User: How can a small helical protein grip a surface where exposed hydrophobic groups lie among acids and lysines? The target is a Cache domain-containing protein from Pseudomonadota, and the binder has 78 residues.

Target: MGTPEEAQAMSQKAAALVNEKGEEAFGVFAAKDGGFIEKDLYVFCMDLEGNMLSHAVKPDLVGKNLKDFNKYGDHLFQDMIKVASDSGEGWVDYKWPYPGSDEVKDKTSYIIKNDKGFFCGVGAYK

Starting binder: QSVFEEMQEEMKKVGGLEKMYLIFKKYIEKYPDKIEEFKKAVKEYYGISLEEFAESYERAYKIAKKRKEKREKEKKNQ

Modelled complex:
Amino acid sequence: MGTPEEAQAMSQKAAALVNEKGEEAFGVFAAKDGGFIEKDLYVFCMDLEGNMLSHAVKPDLVGKNLKDFNKYGDHLFQDMIKVASDSGEGWVDYKWPYPGSDEVKDKTSYIIKNDKGFFCGVGAYK
Amino acid sequence: QSVFEEMQEEMKKVGGLEKMYLIFKKYIEKYPDKIEEFKKAVKEYYGISLEEFAESYERAYKIAKKRKEKREKEKKNQ
């Protein structure tokens, strides 16, 4: 499993790529050999209104507004939007299914707002 | 290398939600005899139907266009 340290490093790498390429980074994040899918680490990106812009594991979420999502007992995307808006970056703890599984696990993601007006994150499972 | 993998590699090179949608449409239209392969690949990789996959690209395209229009409006107002 990926560690929080590895998740933060990948999140920082993802933010740098978005600041360089903008939304063209999303194709790289989605690619299995793009350098942004490793172990159970992957990138997701969301705008400040709660619209999912990119999700490497669950592409069916892209284009949906998930601001009020609470299926697993928390308002995780509201927490992320707040961190991105107030602090620019930080950790958010939440519950999320493990990739390829229905098992819901504790997860922590490092969220970074970019200079393109949205944020991306990478999480580690506990 | 499957046709689905060729599509994904092209998406990686150009990126962007608008361009990725156009690439998806191009491959579906160019390879109608490969639709069953696309269905199997999408189910295997993501656990969803090809229909759900296509809908996500359509939503992404609309978001990409709205973001582009917003940027152009802000430029005009400067």

Reply: It has to cover nonpolar patches while leaving nearby charges access to water or a partner. All structures and binding effects here are computer predictions, not measurements. Each round tests a replacement against the reference, the best design so far.

User: What does changing binder alanine 64 to lysine do?

Reply: Ala64, in helix 4, grazes target Glu23. With lysine the modelled interaction gets much weaker, and no reliable pose emerges. Despite the nearby acid, a long side chain may not fit.

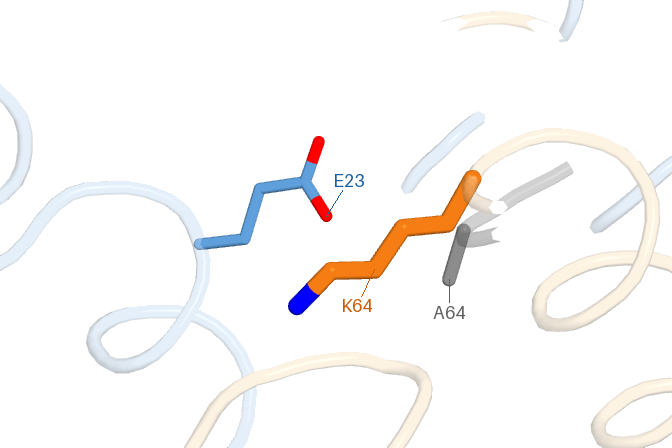
Alanine 64 to lysine near target Glu23, with the old side chain gray, the new one orange and target residues blue. In every panel, a dashed line is a polar contact in that particular model; a bond that most other predictions lack is treated as absent in the text.

User: And valine 14 to isoleucine?

Reply: Val14, in helix 1, brushes target Glu24. Predicted affinity is essentially unchanged. Ile14 makes no lasting contact, suggesting a peripheral position, though binder Leu17 gains target Leu53 and binder Lys70 pairs with target Glu49. Valine stays.

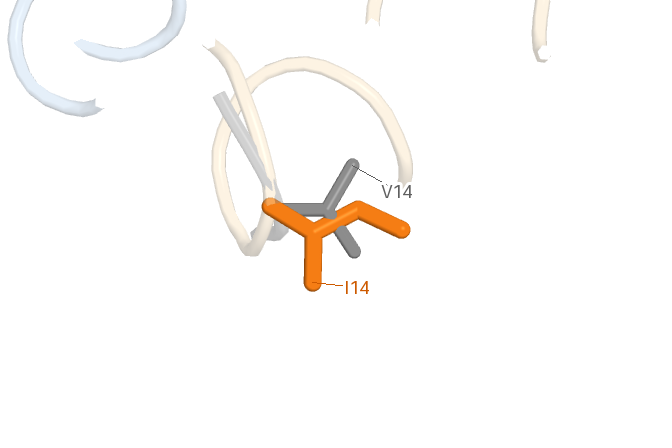
Valine 14 to isoleucine, with no target residue close enough to draw.

User: What about arginine 59 to tyrosine?

Reply: From helix 4, Arg59 hydrogen-bonds to the backbone of target Asp60 and Val62 and lies against Gly63 and the similarly charged Lys64. The variant ranks far lower, with its placement uncertain. Tyrosine probably cannot reproduce arginine's spread of hydrogen-bond donors.

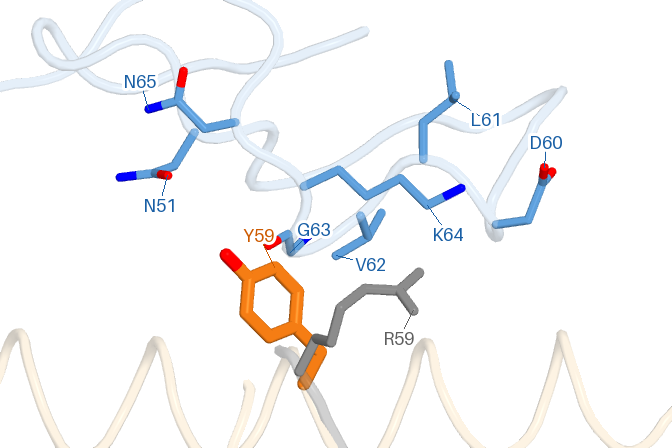
Arginine 59 to tyrosine, overlaid on the earlier pose, beside target Asp60, Val62, Gly63 and Lys64.

User: Suppose we change alanine 64 to leucine.

Reply: This again replaces the methyl group beside target Glu23. Predicted affinity decreases, and the docking is unreliable. Since both charged and nonpolar replacements lose ground, size is the likely problem.

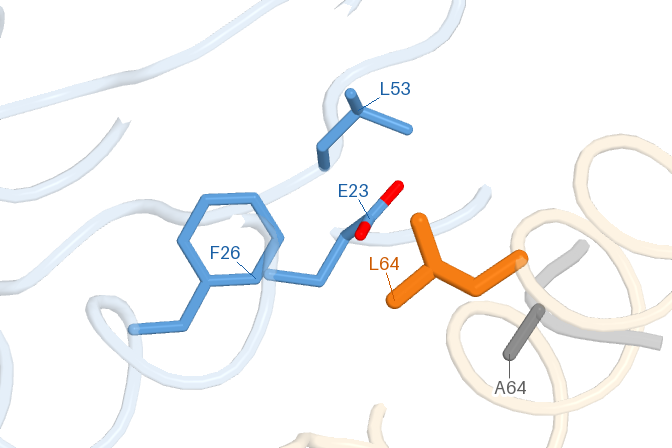
Alanine 64 to leucine near target Glu23, Phe26 and Leu53.

User: How does glycine 15 to alanine fare?

Reply: Gly15, in the loop after helix 1, skims target Glu23, Glu24 and Gly27. The modelled interaction weakens sharply, leaving no dependable pose. The turn may need backbone angles that favor glycine.

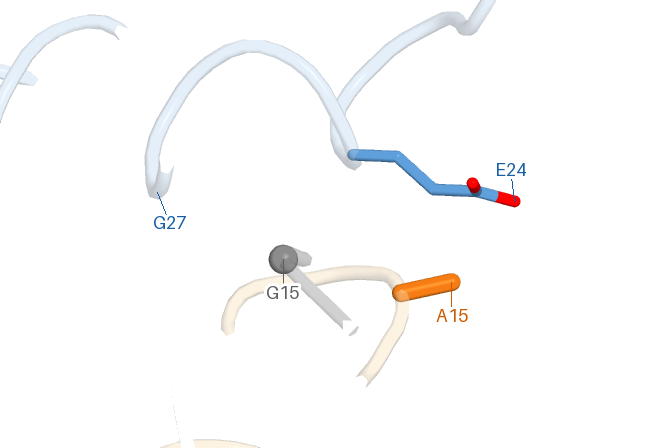
Glycine 15 to alanine beside target Glu24 and Gly27.

User: And tyrosine 46 to lysine?

Reply: Tyr46, in helix 3, rests on target Pro59. Lysine ranks lower, and the complex cannot be placed with confidence. A flexible, charged chain probably covers proline less well than a flat ring does.

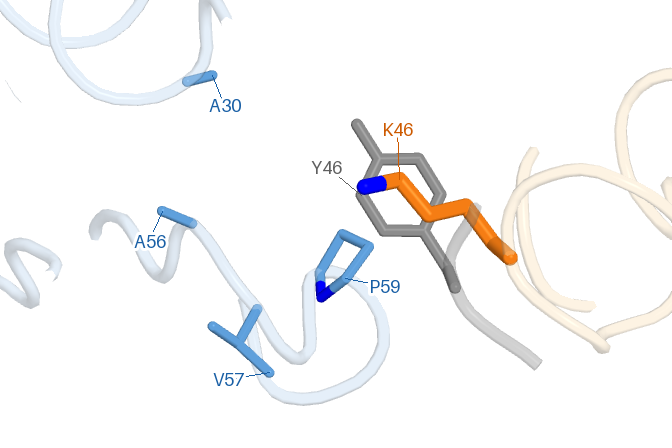
Tyrosine 46 to lysine near target Ala56, Val57 and Pro59.

User: What happens with methionine 20 to glutamate?

Reply: Met20, in helix 2, covers target Phe26 and Gly27. Predicted affinity decreases steeply, and no clear arrangement remains. Burying a carboxylate on this nonpolar patch, near target Glu24, is probably costly.

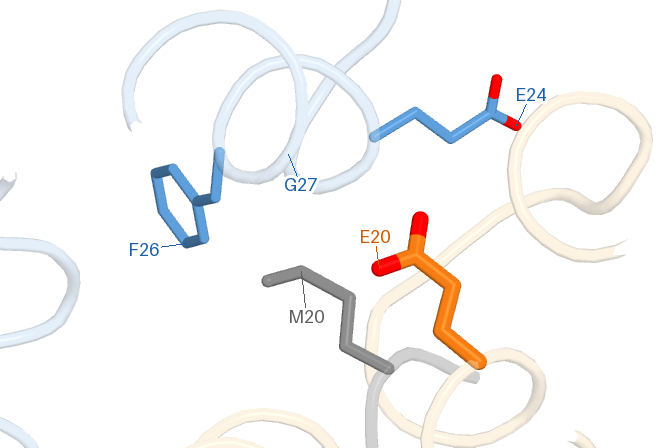
Methionine 20 to glutamate near target Glu24, Phe26 and Gly27.

User: How about phenylalanine 53 to tyrosine?

Reply: Phe53, in helix 4, leans on target Pro59. The modelled interaction gets much stronger, and this becomes the reference. Tyr53 keeps the proline contact, while binder Arg67 loses its hydrogen bond to the backbone of target Lys116. The contacts do not explain the gain, though a hydroxyl might suit a partly exposed ring edge.

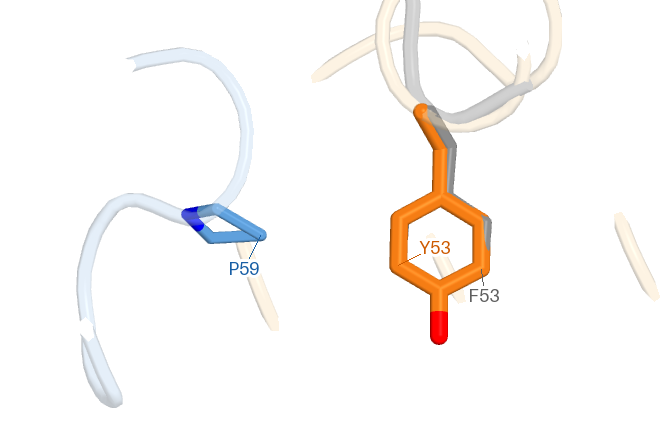
Phenylalanine 53 to tyrosine beside target Pro59.

User: With Tyr53 in place, what does arginine 59 to glutamate do?

Reply: Arg59 still bonds to the backbone of target Asp60 and Val62, close to Lys64. Glutamate ranks far lower and yields no trustworthy pose. As with tyrosine, losing those hydrogen bonds probably outweighs any relief of repulsion from the lysine.

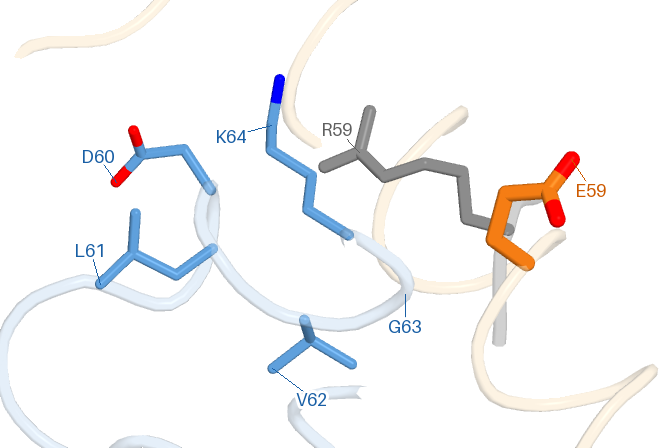
Arginine 59 to glutamate near target Asp60, Val62, Gly63 and Lys64.

User: And lysine 12 to leucine?

Reply: Lys12, in helix 1, touches target Ala31 and forms a salt bridge with Asp33. There is a large decrease in predicted affinity. Leucine meets target Gly27, Ala30 and Ala31 but loses the bridge, while binder Gly16 and Met20 lose their contacts. The charge pair may hold this whole region in position.

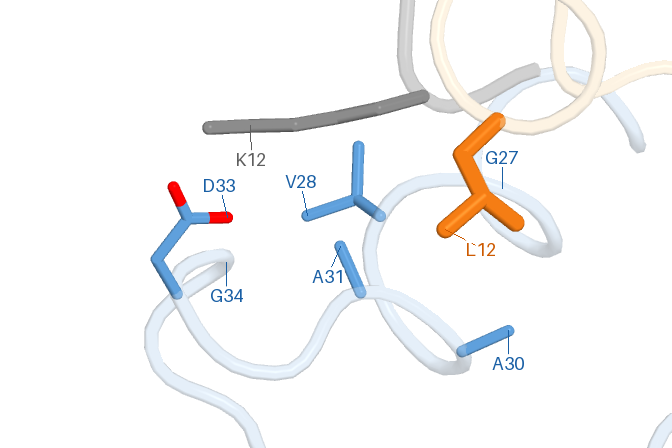
Lysine 12 to leucine near target Gly27, Ala30, Ala31 and Asp33.

User: What comes of tyrosine 46 to aspartate?

Reply: This removes one of the rings on target Pro59. The modelled interaction gets far weaker. Asp46 still touches the proline and binder Arg67 regains its backbone bond, but binder Tyr53 leaves Pro59 and Met20 leaves target Phe26. Like lysine, aspartate seems a poor substitute for a broad aromatic face.

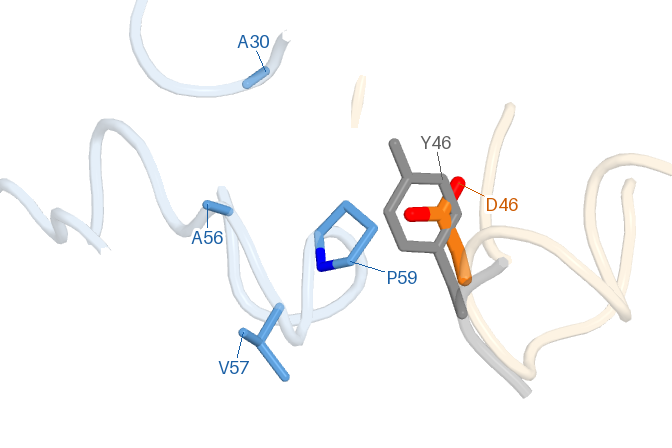
Tyrosine 46 to aspartate near target Ala56, Val57 and Pro59.

User: Consider leucine 17 to arginine.

Reply: Leu17, in helix 2, nestles against target Phe26 and Leu53. The ranking hardly moves, so leucine stays. Arginine keeps Phe26 and hydrogen-bonds to target Ser54 and the Leu53 backbone. Binder Gly15 and Arg67 gain backbone bonds, while Gly16 loses its own and Met20 slips off Phe26. Gains and losses apparently cancel.

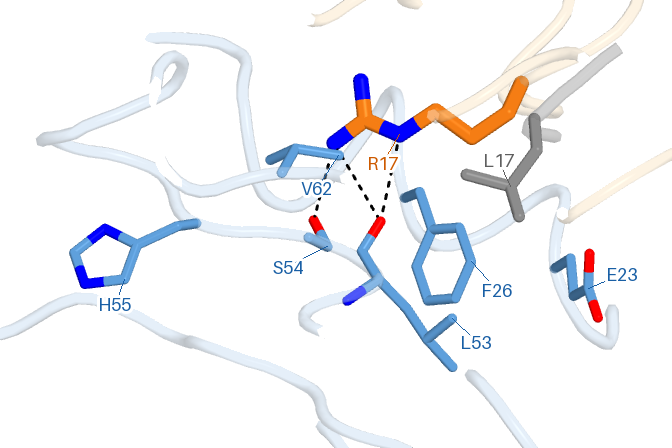
Leucine 17 to arginine near target Phe26, Leu53 and Ser54.

User: And glycine 16 to alanine?

Reply: The loop residue Gly16 makes a backbone-to-backbone hydrogen bond with target Glu23. Predicted affinity decreases greatly. Ala16 touches target Glu24 instead, binder Gly15 bonds to target Gly27, and binder Met20 loses Phe26. Even a methyl group seems to displace the loop.

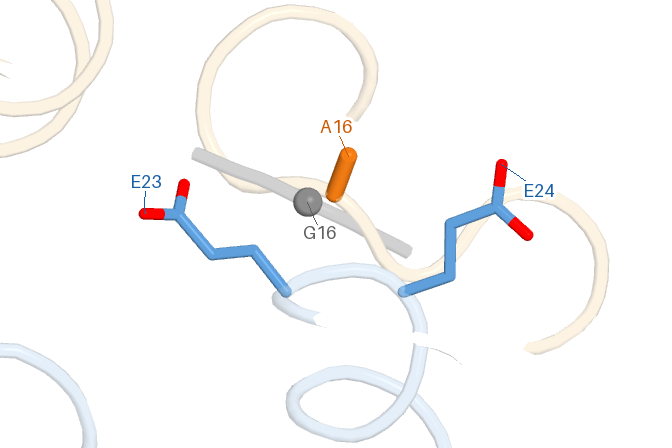
Glycine 16 to alanine beside target Glu23 and Glu24.

User: What about tyrosine 53 to methionine?

Reply: Tyr53 sits against target Pro59. Methionine ranks lower, although it reaches the same residue. A rigid ring probably matches proline better, with tyrosine the best of those tried.

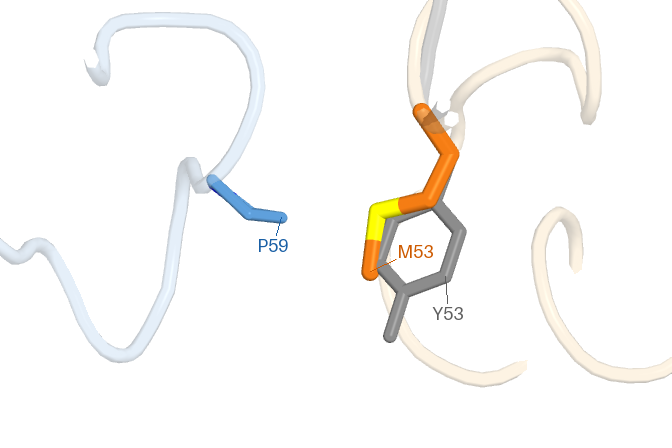
Tyrosine 53 to methionine beside target Pro59.

User: And serine 56 to alanine?

Reply: Ser56, in helix 4, touches target Asp60. The modelled interaction stays about as strong. Alanine keeps the contact, so the hydroxyl appears to add little. The reference retains serine.

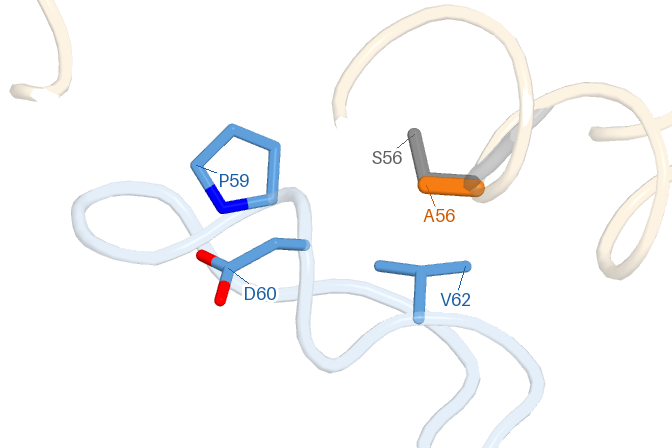
Serine 56 to alanine near target Pro59, Asp60 and Val62.

User: How does methionine 11 to threonine turn out?

Reply: Met11, in helix 1, only just reaches target Gly27. The variant ranks much lower. Threonine makes the same faint contact, so the interface offers no explanation. Its branched side chain might disturb the helix or the binder's own packing.

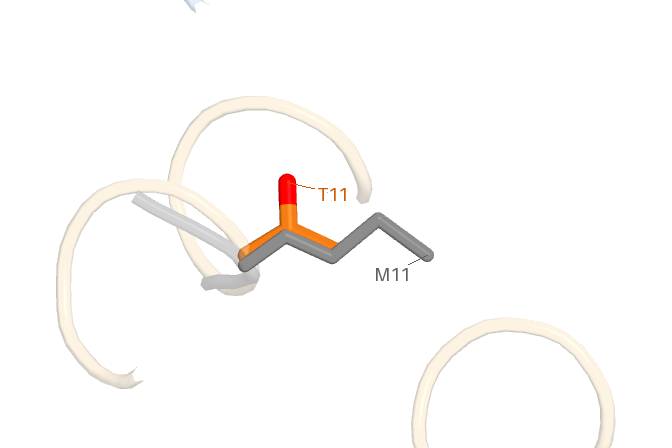
Methionine 11 to threonine, with no target residue near enough to show.

User: What does glycine 16 to histidine do?

Reply: This alters the loop residue whose backbone bonds to target Glu23. The modelled interaction gets much weaker, with no convincing pose. Together with alanine, this suggests the turn tolerates side chains poorly.

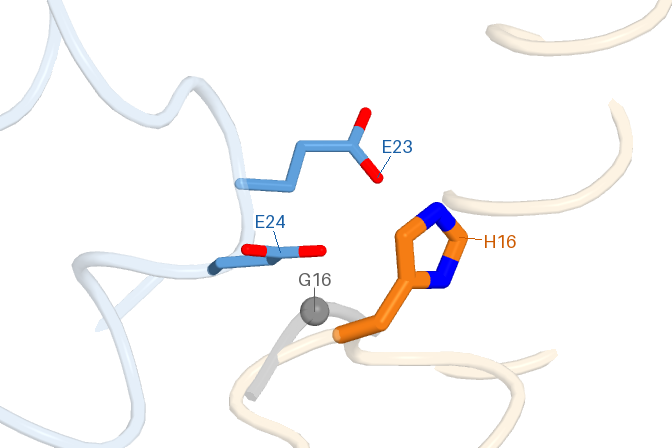
Glycine 16 to histidine beside target Glu23 and Glu24.

User: And tyrosine 45 to tryptophan?

Reply: Tyr45, in helix 3, lies along target Lys32. Predicted affinity increases, making this the new reference. Trp45 keeps the same partner, and its larger, electron-rich ring plausibly offers more surface to lysine's hydrocarbon chain and positive tip.

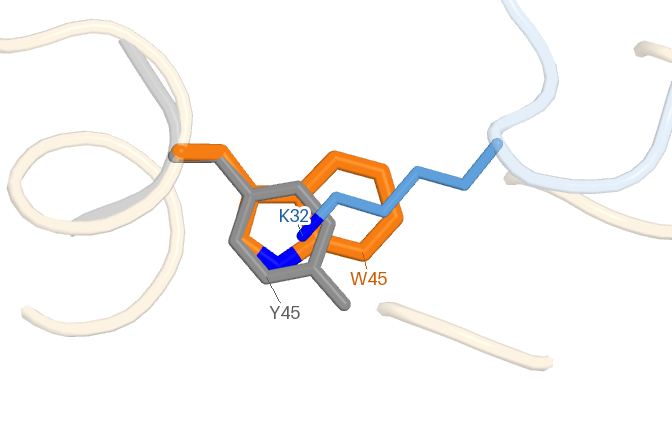
Tyrosine 45 to tryptophan beside target Lys32.

User: What about leucine 17 to glutamine?

Reply: Leu17 still contacts target Phe26 and Leu53. Glutamine ranks lower. Like arginine, it keeps Phe26 and bonds to the Leu53 backbone, with the same shifts at binder Gly15, Gly16 and Met20. However, it makes no bond to target Ser54, and binder Lys19 loses its salt bridge with target Glu24, which may explain the difference.

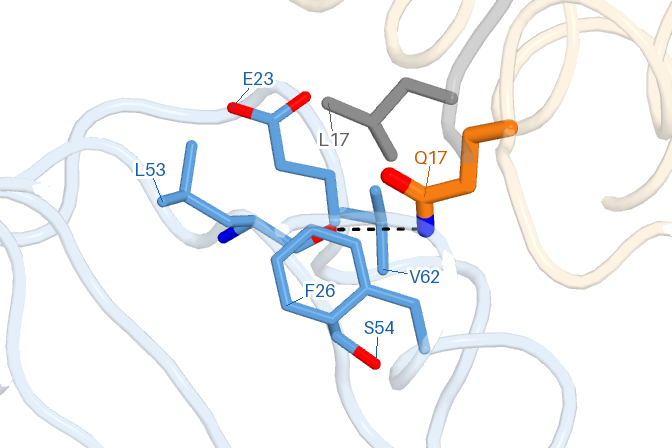
Leucine 17 to glutamine near target Phe26, Leu53 and Ser54.

User: Which design comes out best?

Reply: The one carrying phenylalanine 53 to tyrosine and tyrosine 45 to tryptophan. It ranks far higher than the start, and its interface is predicted with confidence.

Its sequence is: QSVFEEMQEEMKKVGGLEKMYLIFKKYIEKYPDKIEEFKKAVKEWYGISLEEYAESYERAYKIAKKRKEKREKEKKNQ

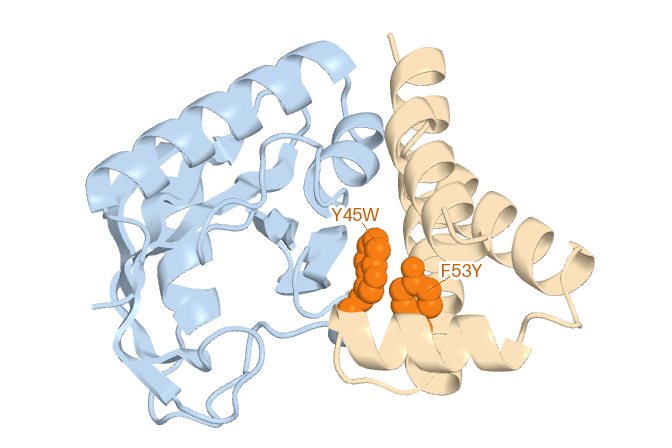
The final complex, with the target pale blue, the binder pale orange and the changed side chains as orange spheres.

User: So what does this target want from a binder?

Reply: The predictions favor aromatic rings at binder positions 46 and 53 against target Pro59, and tryptophan at 45 along target Lys32. They favor nonpolar Met20 and Leu17 over target Phe26, although arginine is tolerated at 17. Binder Arg59 supplies hydrogen bonds to the backbone of target Asp60 and Val62, and binder Lys12 pairs with target Asp33. Binder Lys19 and Arg67 also pair with target Glu24 and Glu23, but neither is tested by replacement.

The predictions also favor keeping glycine at binder positions 15 and 16, alanine at 64 and methionine at 11, while 14 and 56 accept conservative changes. They argue against charges at 46, an acid at 20, bulk in the glycine loop or at 64, and giving up the polar contacts of Lys12 and Arg59.